A binder for this cystatin domain-containing protein from agamid lizards (Agamidae) had to meet a chemically mixed surface. Valines, a methionine, a proline and a tryptophan lay close to acidic and basic side chains, spread over strands, loops and short stretches of helix. The problem was to cover the nonpolar groups while leaving the charged ones with water or a suitable partner.

The target sequence was: MFFGGMVIILGSSLLLCDGTRDLAGRNRQVSNAMFKPGAPIPVKINDPGVQRAARFGVYKYNNMSNDIFLFKVSHVIKATVQVVRGMKYKVDVDIGRTVCRKRMHPDLDRCDFQKNKTLKQSFQCDFEVWLIPWLHEVHVPVCICQ

The starting design, a helical minibinder of 83 residues, was: MSEREELIELLREFAPGYSESLIERIAEELTEFMGESILIILLKEALANPERKERMKSKMAEYKEDEYLEEAVDLFMELLLEQ

Backbone model:
Amino acid sequence: MFFGGMVIILGSSLLLCDGTRDLAGRNRQVSNAMFKPGAPIPVKINDPGVQRAARFGVYKYNNMSNDIFLFKVSHVIKATVQVVRGMKYKVDVDIGRTVCRKRMHPDLDRCDFQKNKTLKQSFQCDFEVWLIPWLHEVHVPVCICQ
Amino acid sequence: MSEREELIELLREFAPGYSESLIERIAEELTEFMGESILIILLKEALANPERKERMKSKMAEYKEDEYLEEAVDLFMELLLEQ
């Protein structure tokens, strides 16, 4: 087992978030003789799928967070989309702490950002969000913030 | 030509016999999930594959009545995105 190797980089906590990352890659094993997996396509930050993906990503963050206040998307930095039995969005976003308390279950879209210097906090996050619209399913396999 | 007009023309290639109003409603529903530019890219890729185009046309043929709007949208999304 290597600590300086690639094994630890696969991060067990990220793989466990959705329980869908068994490293099988079976959805990626489409034969390249007849089909190729969809290539990542750059997407405008105002694309409705990008906005939806960023929203689901921050919901996942809030669900895992122990913070008293909710975070919301401040700015989408960049995004790509990939066709993989649905749409897999990879979004790079800034999120910021709001004035809304998590326990109140507020409408996040109506929450203002914190302005109090001691309460302000922001993170840059990478979200991967897999949407399967015809099954009405959403998965967030990657939610990494720093 | 606008991206909406181009999207509608591409959708017609997979949905022969659909009314113009149904095509327009399908386009509106699809753009709720992704932007017109991305839809155009995906539809052009599907159109460039004759076997895929014919398969999609065949499956869509059953849903050309207005009462099937939701089923048509779901099937279109599935066929376009199942790759």
């Amino acid at each position: 087992m290597f600590f300086g190797g690639m094994v630890i980089i696969l991060g067990s906590s990220l793989l466990l978030c959705d329980g869908t990352r068994d490293l099988a890659g079976r959805n990626r094993q489409v034969s390249n003789a007849m089909f190729k997996p969809g290539a990542p396509i750059p997407v405008k930050i105002n694309d409705p799928g990008v906005q939806r993906a960023a929203r689901f990503g921050v919901y996942k963050y809030n669900n895992m967070s122990n913070d008293i206040f909710l975070f919301k998307v401040s700015h989408v930095i960049k995004a790509t989309v990939q066709v993989v039995r649905g749409m897999k969005y990879k979004v790079d976003v800034d999120i910021g702490r709001t004035v809304c308390r998590k326990r109140m279950h507020p409408d996040l879209d109506r929450c203002d950002f914190q302005k109090n210097k001691t309460l302000k906090q922001s993170f840059q996050c990478d979200f991967e969000v897999w949407l399967i619209p015809w099954l009405h399913e959403v998965h967030v396999p990657v939610c990494i913030c720093q | 030509m606008s991206e909406r007009e181009e999207l509608i023309e591409l959708l017609r290639e997979f949905a022969p016999g659909y009314s113009e109003s149904l095509i327009e409603r399908i386009a509106e529903e699809l753009t709720e999930f992704m932007g017109e530019s991305i839809l155009i890219i995906l539809l052009k890729e599907a159109l460039a594959n004759p076997e895929r185009k014919e398969r999609m046309k065949s499956k869509m043929a059953e849903y050309k009545e207005d009462e099937y709007l939701e089923e048509a949208v779901d099937l279109f999304m599935e066929l376009l995105l199942e790759q």

All structures and outcomes described here were computed rather than measured, so each verdict on binding is a prediction.

In the starting model, the binder's helix 5 lay against the target's P133 and W134, and binder L81 also reached target V83, G86 and M87. Helix 3 faced target I41, V43, V81 and V83. The end of helix 2 and the following loop touched target P133 and M87 and made backbone hydrogen bonds to target R52 and D47. Each trial applied one or more swaps to the binder and was compared with the current lead, initially the starting design.

Trial 1, L42A+E82S, was predicted to be harmful. Binder L42, in helix 3, had rested on target V83, whereas the shorter alanine made no lasting contact. In the loop after helix 5, E82 had only grazed target R85, and serine grazed both R85 and W134. Lost nonpolar packing was a plausible cause, although the paired swaps could not be judged separately.

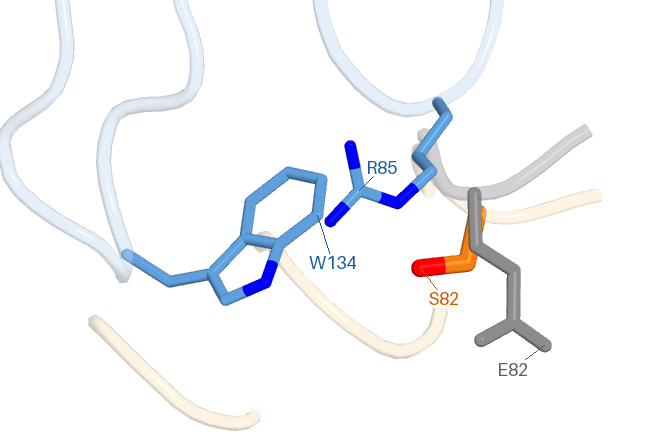
The E82S swap near target R85 and W134, with the old side chain in gray, the new one in orange and target residues in blue. Here and below, any dashes link polar atoms that lie close in one sampled model; only those that persist from model to model count as bonds in the text.

In trial 2, E78L+L81I was predicted to be very harmful, and the variant could not be placed confidently on the target. Both positions lay in helix 5. Binder E78 had leaned on target W134, while L81 had nestled among target V83, G86, M87, P133 and W134 and bonded backbone to backbone with R85 and G86. Isoleucine branches closer to the backbone than leucine and may have fitted this hollow poorly, but the lost charge at 78 could also have mattered.

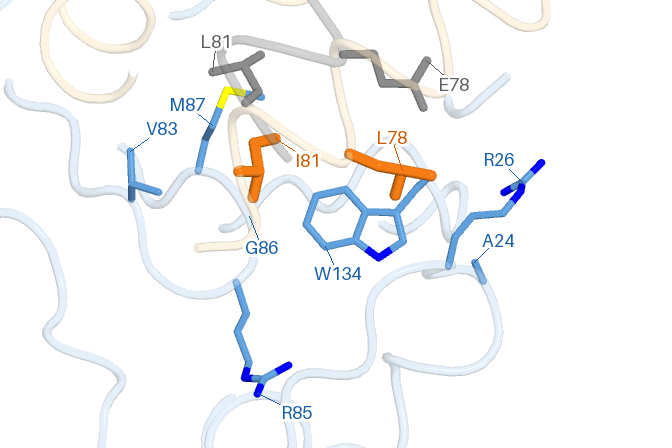
The L81I and E78L swaps, with target residues including V83, R85, G86, M87 and W134.

The single swap of trial 3, L80E, was also predicted to be very harmful and left no reliable pose. Binder L80 had made only marginal contact with target V83, so direct contacts did not explain the result. The leucine may have helped hold helix 5 against the rest of the binder, a role poorly suited to a carboxylate.

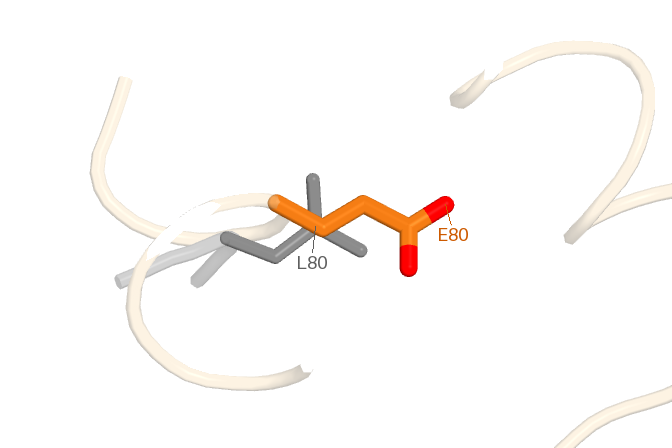
The L80E swap, with no target residue near enough to be drawn.

Trial 4 combined M34P+M77E, a pair predicted to be severely harmful. The bound arrangement again became uncertain. Binder M34, in the loop after helix 2, had covered target M87, and M77 in helix 5 had covered target P133. Proline restricts the backbone and glutamate is costly to shield from water, so either could have disrupted this nonpolar patch.

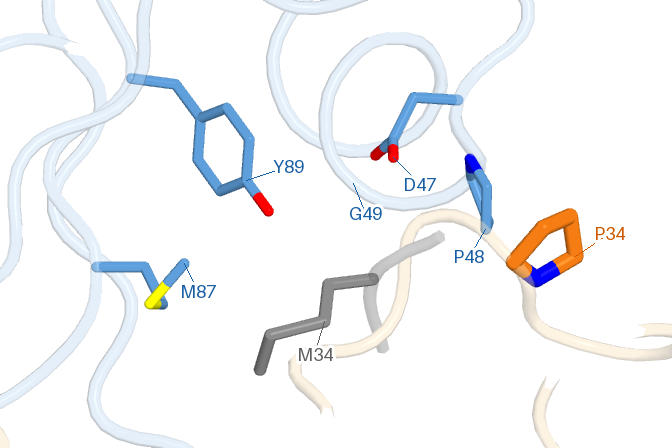
The M34P variant laid onto the earlier pose, near target D47, P48, M87 and Y89.

F33E+I41F, in trial 5, was predicted to be harmless, leaving the design about level with the current lead. In helix 2, binder position 33 exchanged packing on target P133 for a salt bridge with target R52. In helix 3, the new phenylalanine touched target I41 just as the isoleucine had, but binder I38 lost its contact with target V81. A gain and a loss may have cancelled. Neither swap was kept from this trial.

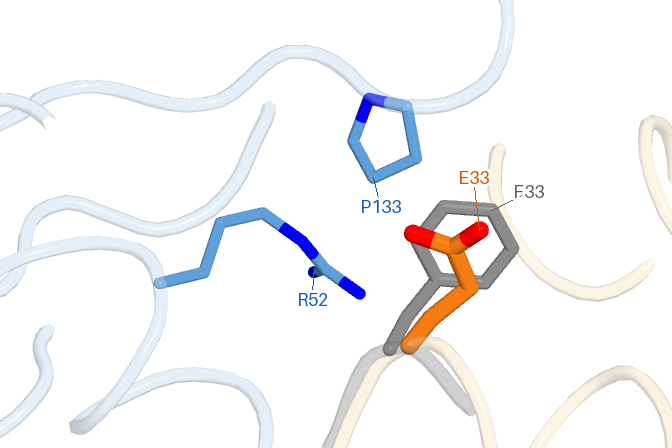
The F33E swap beside target R52 and P133.

For trial 6, M77G+Q83K, the prediction was strongly harmful, with no trustworthy pose. Glycine removed the side chain that had lain on target P133, and it also tends to destabilize helices. The binder's terminal Q83 had only brushed target V83 and R85, and a lysine there might have been repelled by the arginine. Both trials that replaced M77 had thus fared badly, though neither replaced it alone.

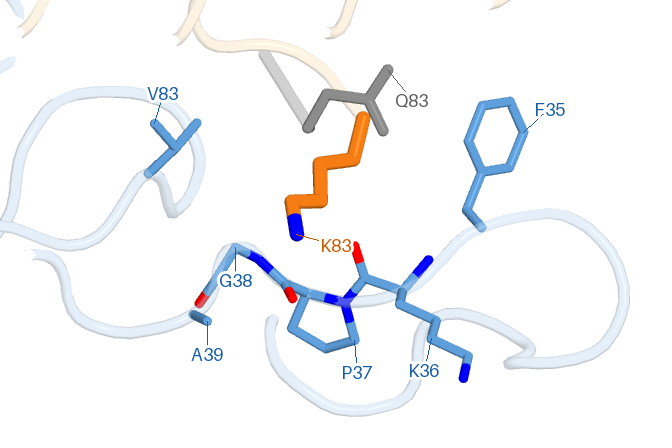
The Q83K variant laid onto the earlier pose, near target residues including K36, P37 and V83.

Trial 7 made the lone swap I41Y, which was predicted to be harmless but brought no clear benefit. The binder's tyrosine kept the contact with target I41, and binder Q83 settled onto target V83. This helix 3 position evidently had room for an aromatic ring, perhaps because it lay at the rim of the interface. The starting design remained the current lead.

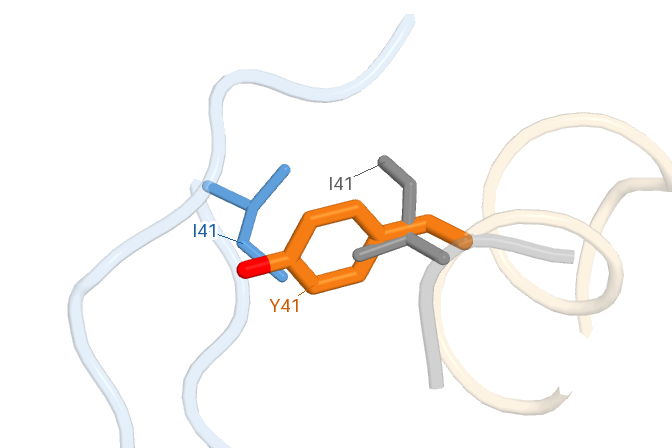
The binder's I41Y swap next to target I41.

In trial 8, F33E+E78K was predicted to be helpful, and the variant became the current lead. Binder E33 again gave up the phenylalanine's contact with target P133 and formed a salt bridge with target R52. K78 lay on target W134, as the glutamate had. Lysine can place its methylene chain along an indole ring and its charge near the aromatic face, which may have suited this spot. Since F33E had been neutral with a different partner and neither swap was made alone, the credit belonged to the pair.

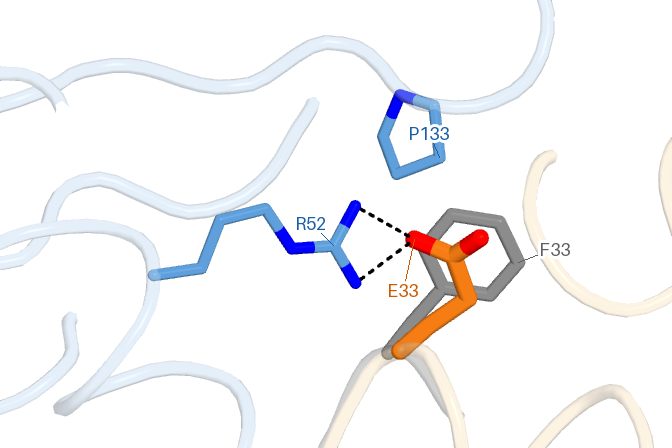
The F33E swap, shown with target R52 and P133.

Trial 9, E82D, was likewise predicted to be helpful and was carried forward. In the current lead, binder E82 had come to rest on target W134, and aspartate preserved that contact with the same charge on a shorter arm. The new interaction appeared elsewhere, as a hydrogen bond from binder D74 to target H136. The shorter residue may have let helix 5 seat slightly differently.

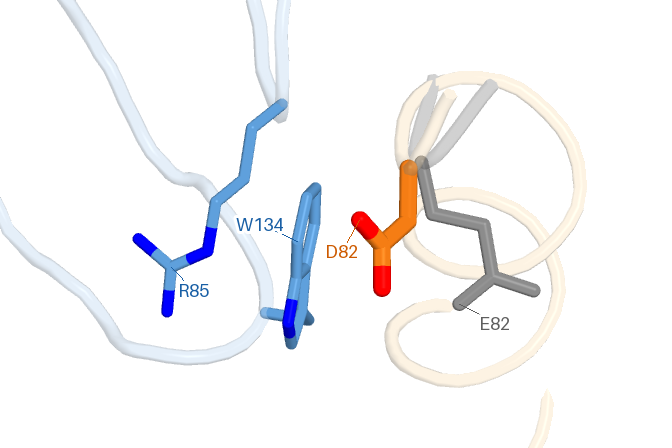
The E82D swap near target R85 and W134.

A helpful effect was predicted for I38L in trial 10, and this swap also joined the current lead. Binder I38, in helix 3, had touched target V43 and V81, while leucine touched target I41 and V81. The two side chains are isomers, so the gain probably came from shape, with the branch moved one carbon outward, or from leucine's greater preference for helices.

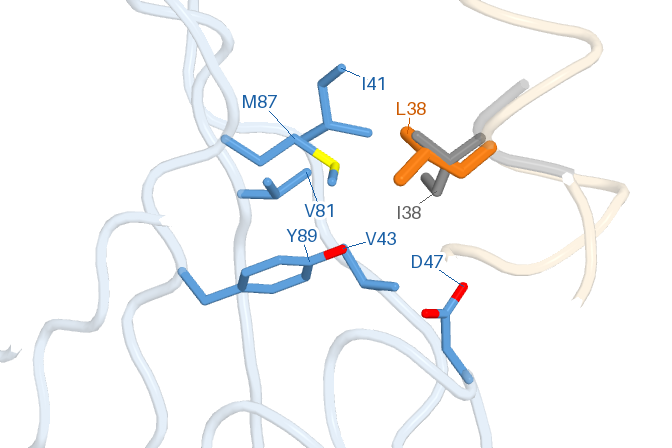
The I38L swap among target residues including I41, V43, V81 and M87.

Trial 11 changed the same position with L38E, which was predicted to be very harmful. No dependable pose remained. The swap put a carboxylate where leucine had covered target I41 and V81, and not far from the target's acidic D47. Taken with the previous trial, this suggested that position 38 needed a nonpolar side chain and was sensitive to its shape.

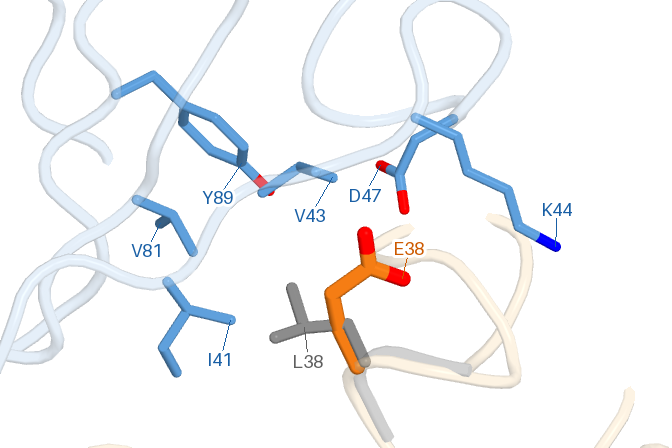
The L38E variant laid onto the earlier pose, near target I41, V43, D47 and V81.

S37D, one residue away, was predicted to be helpful in trial 12 and was adopted. Binder S37 had hydrogen-bonded to target K44, whereas aspartate lay against that lysine and formed a salt bridge with it. The new charge also came close to target D47, but the attraction apparently outweighed the repulsion. Neighbouring positions in helix 3 thus responded oppositely to an acid, probably because this one had a cationic partner.

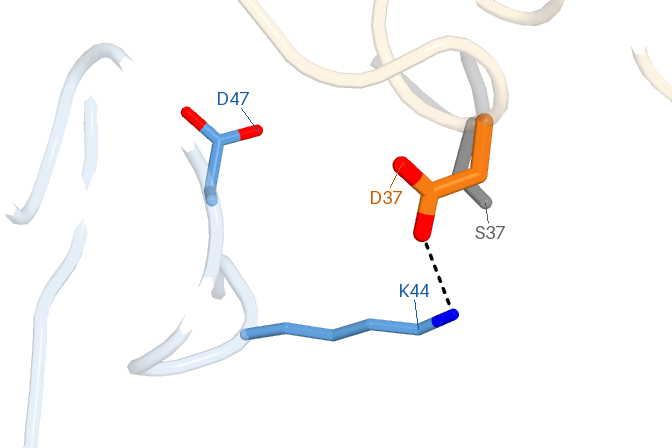
The S37D swap with target K44 and D47.

The charge reversal E33R, in trial 13, was predicted to be harmful. Binder E33 had held target R52 through a salt bridge and a backbone hydrogen bond, and had bonded backbone to backbone with target G49. The variant adopted a different pose, in which R33 touched target E137 and hydrogen-bonded to the backbone of L135 and V138. Repulsion from R52 may have disfavored the earlier arrangement, and the glutamate was retained.

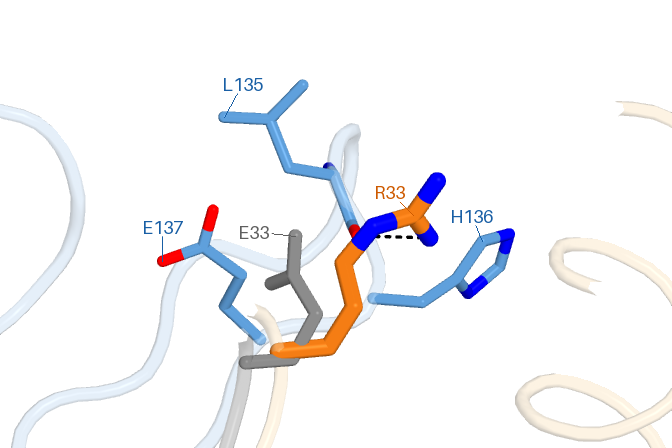
The E33R swap, with the old binder laid onto the new pose, near target L135, H136 and E137.

Trial 14, M34F+K78R, was predicted to be harmful as well. Binder F34 kept the methionine's contact with target M87 and added P133, R78 stayed on target W134, and binder L38 gained a contact with M87. The added packing therefore did not account for the outcome. A rigid ring or a bulkier cation might have fitted less comfortably, but the two could not be distinguished.

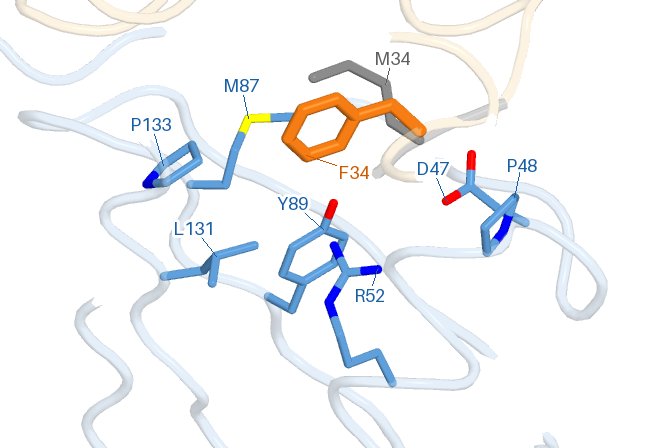
The M34F swap among target residues including R52, M87, Y89 and P133.

In trial 15, E32N was predicted to be harmless, with essentially no change, and was not adopted. Binder position 32, in helix 2, hydrogen-bonded to target R52 through its backbone both before and after. Because that bond did not use the side chain, it could survive the loss of the charge.

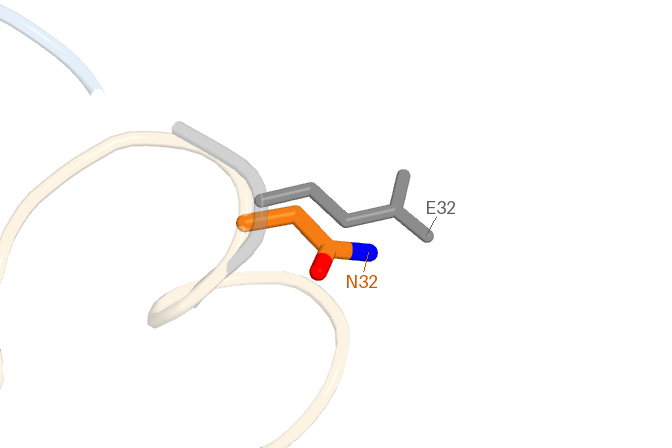
The E32N swap, with no target residue close enough to appear.

Trial 16, K78V, was predicted to be very harmful. Valine still touched target W134, as the binder's lysine had, so the contacts alone did not explain the size of the loss. A short, branched side chain may have covered the ring less well, lacked a useful charge or weakened helix 5. The lysine stayed.

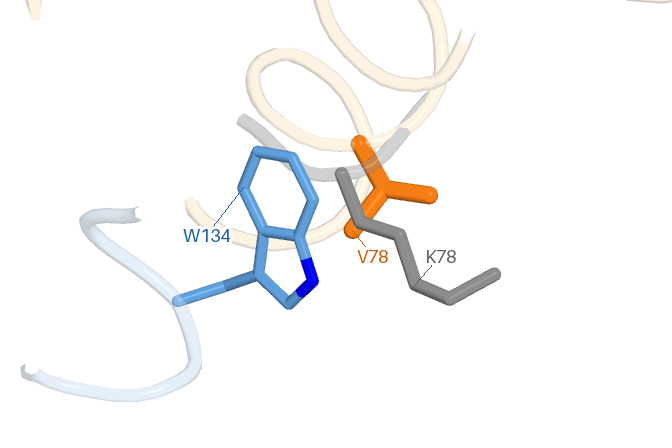
The K78V swap against target W134.

The best design overall was therefore the one established in trial 12, carrying F33E+S37D+I38L+E78K+E82D. It was predicted to be far better than the starting design, with a confidently modelled interface. In that model, binder D82 also formed a salt bridge with target R85, and binder Q83 lay on target V83 and bonded to the backbone of R85.

Its sequence was: MSEREELIELLREFAPGYSESLIERIAEELTEEMGEDLLIILLKEALANPERKERMKSKMAEYKEDEYLEEAVDLFMKLLLDQ

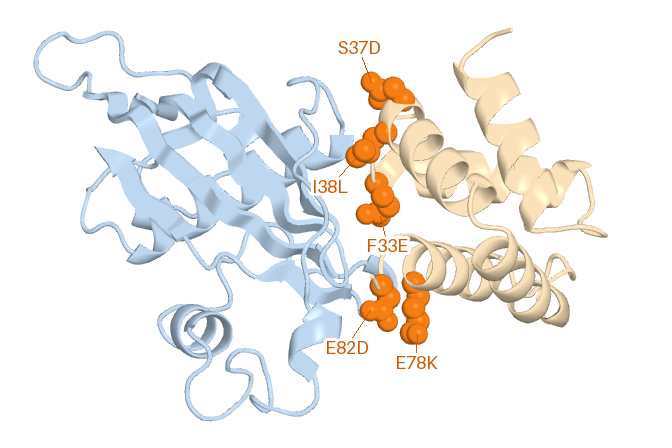
The final complex, with the target in pale blue, the binder in pale orange and the side chains that differ from the start as orange spheres.

For this target, the predictions favored a nonpolar centre bordered by well-placed charges. The centre comprised binder L81 among target V83, M87, P133 and W134, binder L38 on target I41 and V81, and binder M34, L42 and M77 on target M87, V83 and P133, respectively. Of these, only position 38 was tested alone. At the border, the favored binder residues were E33 facing target R52, D37 facing K44, D82 near R85 and the long, charged K78 along W134, with D74 reaching H136. Binder positions 32 and 41 tolerated the replacements tried. The predictions disfavored acids at binder positions 38 and 80, arginine at 33 and valine at 78 and, less certainly, any shortening, charging or reshaping of the other central side chains.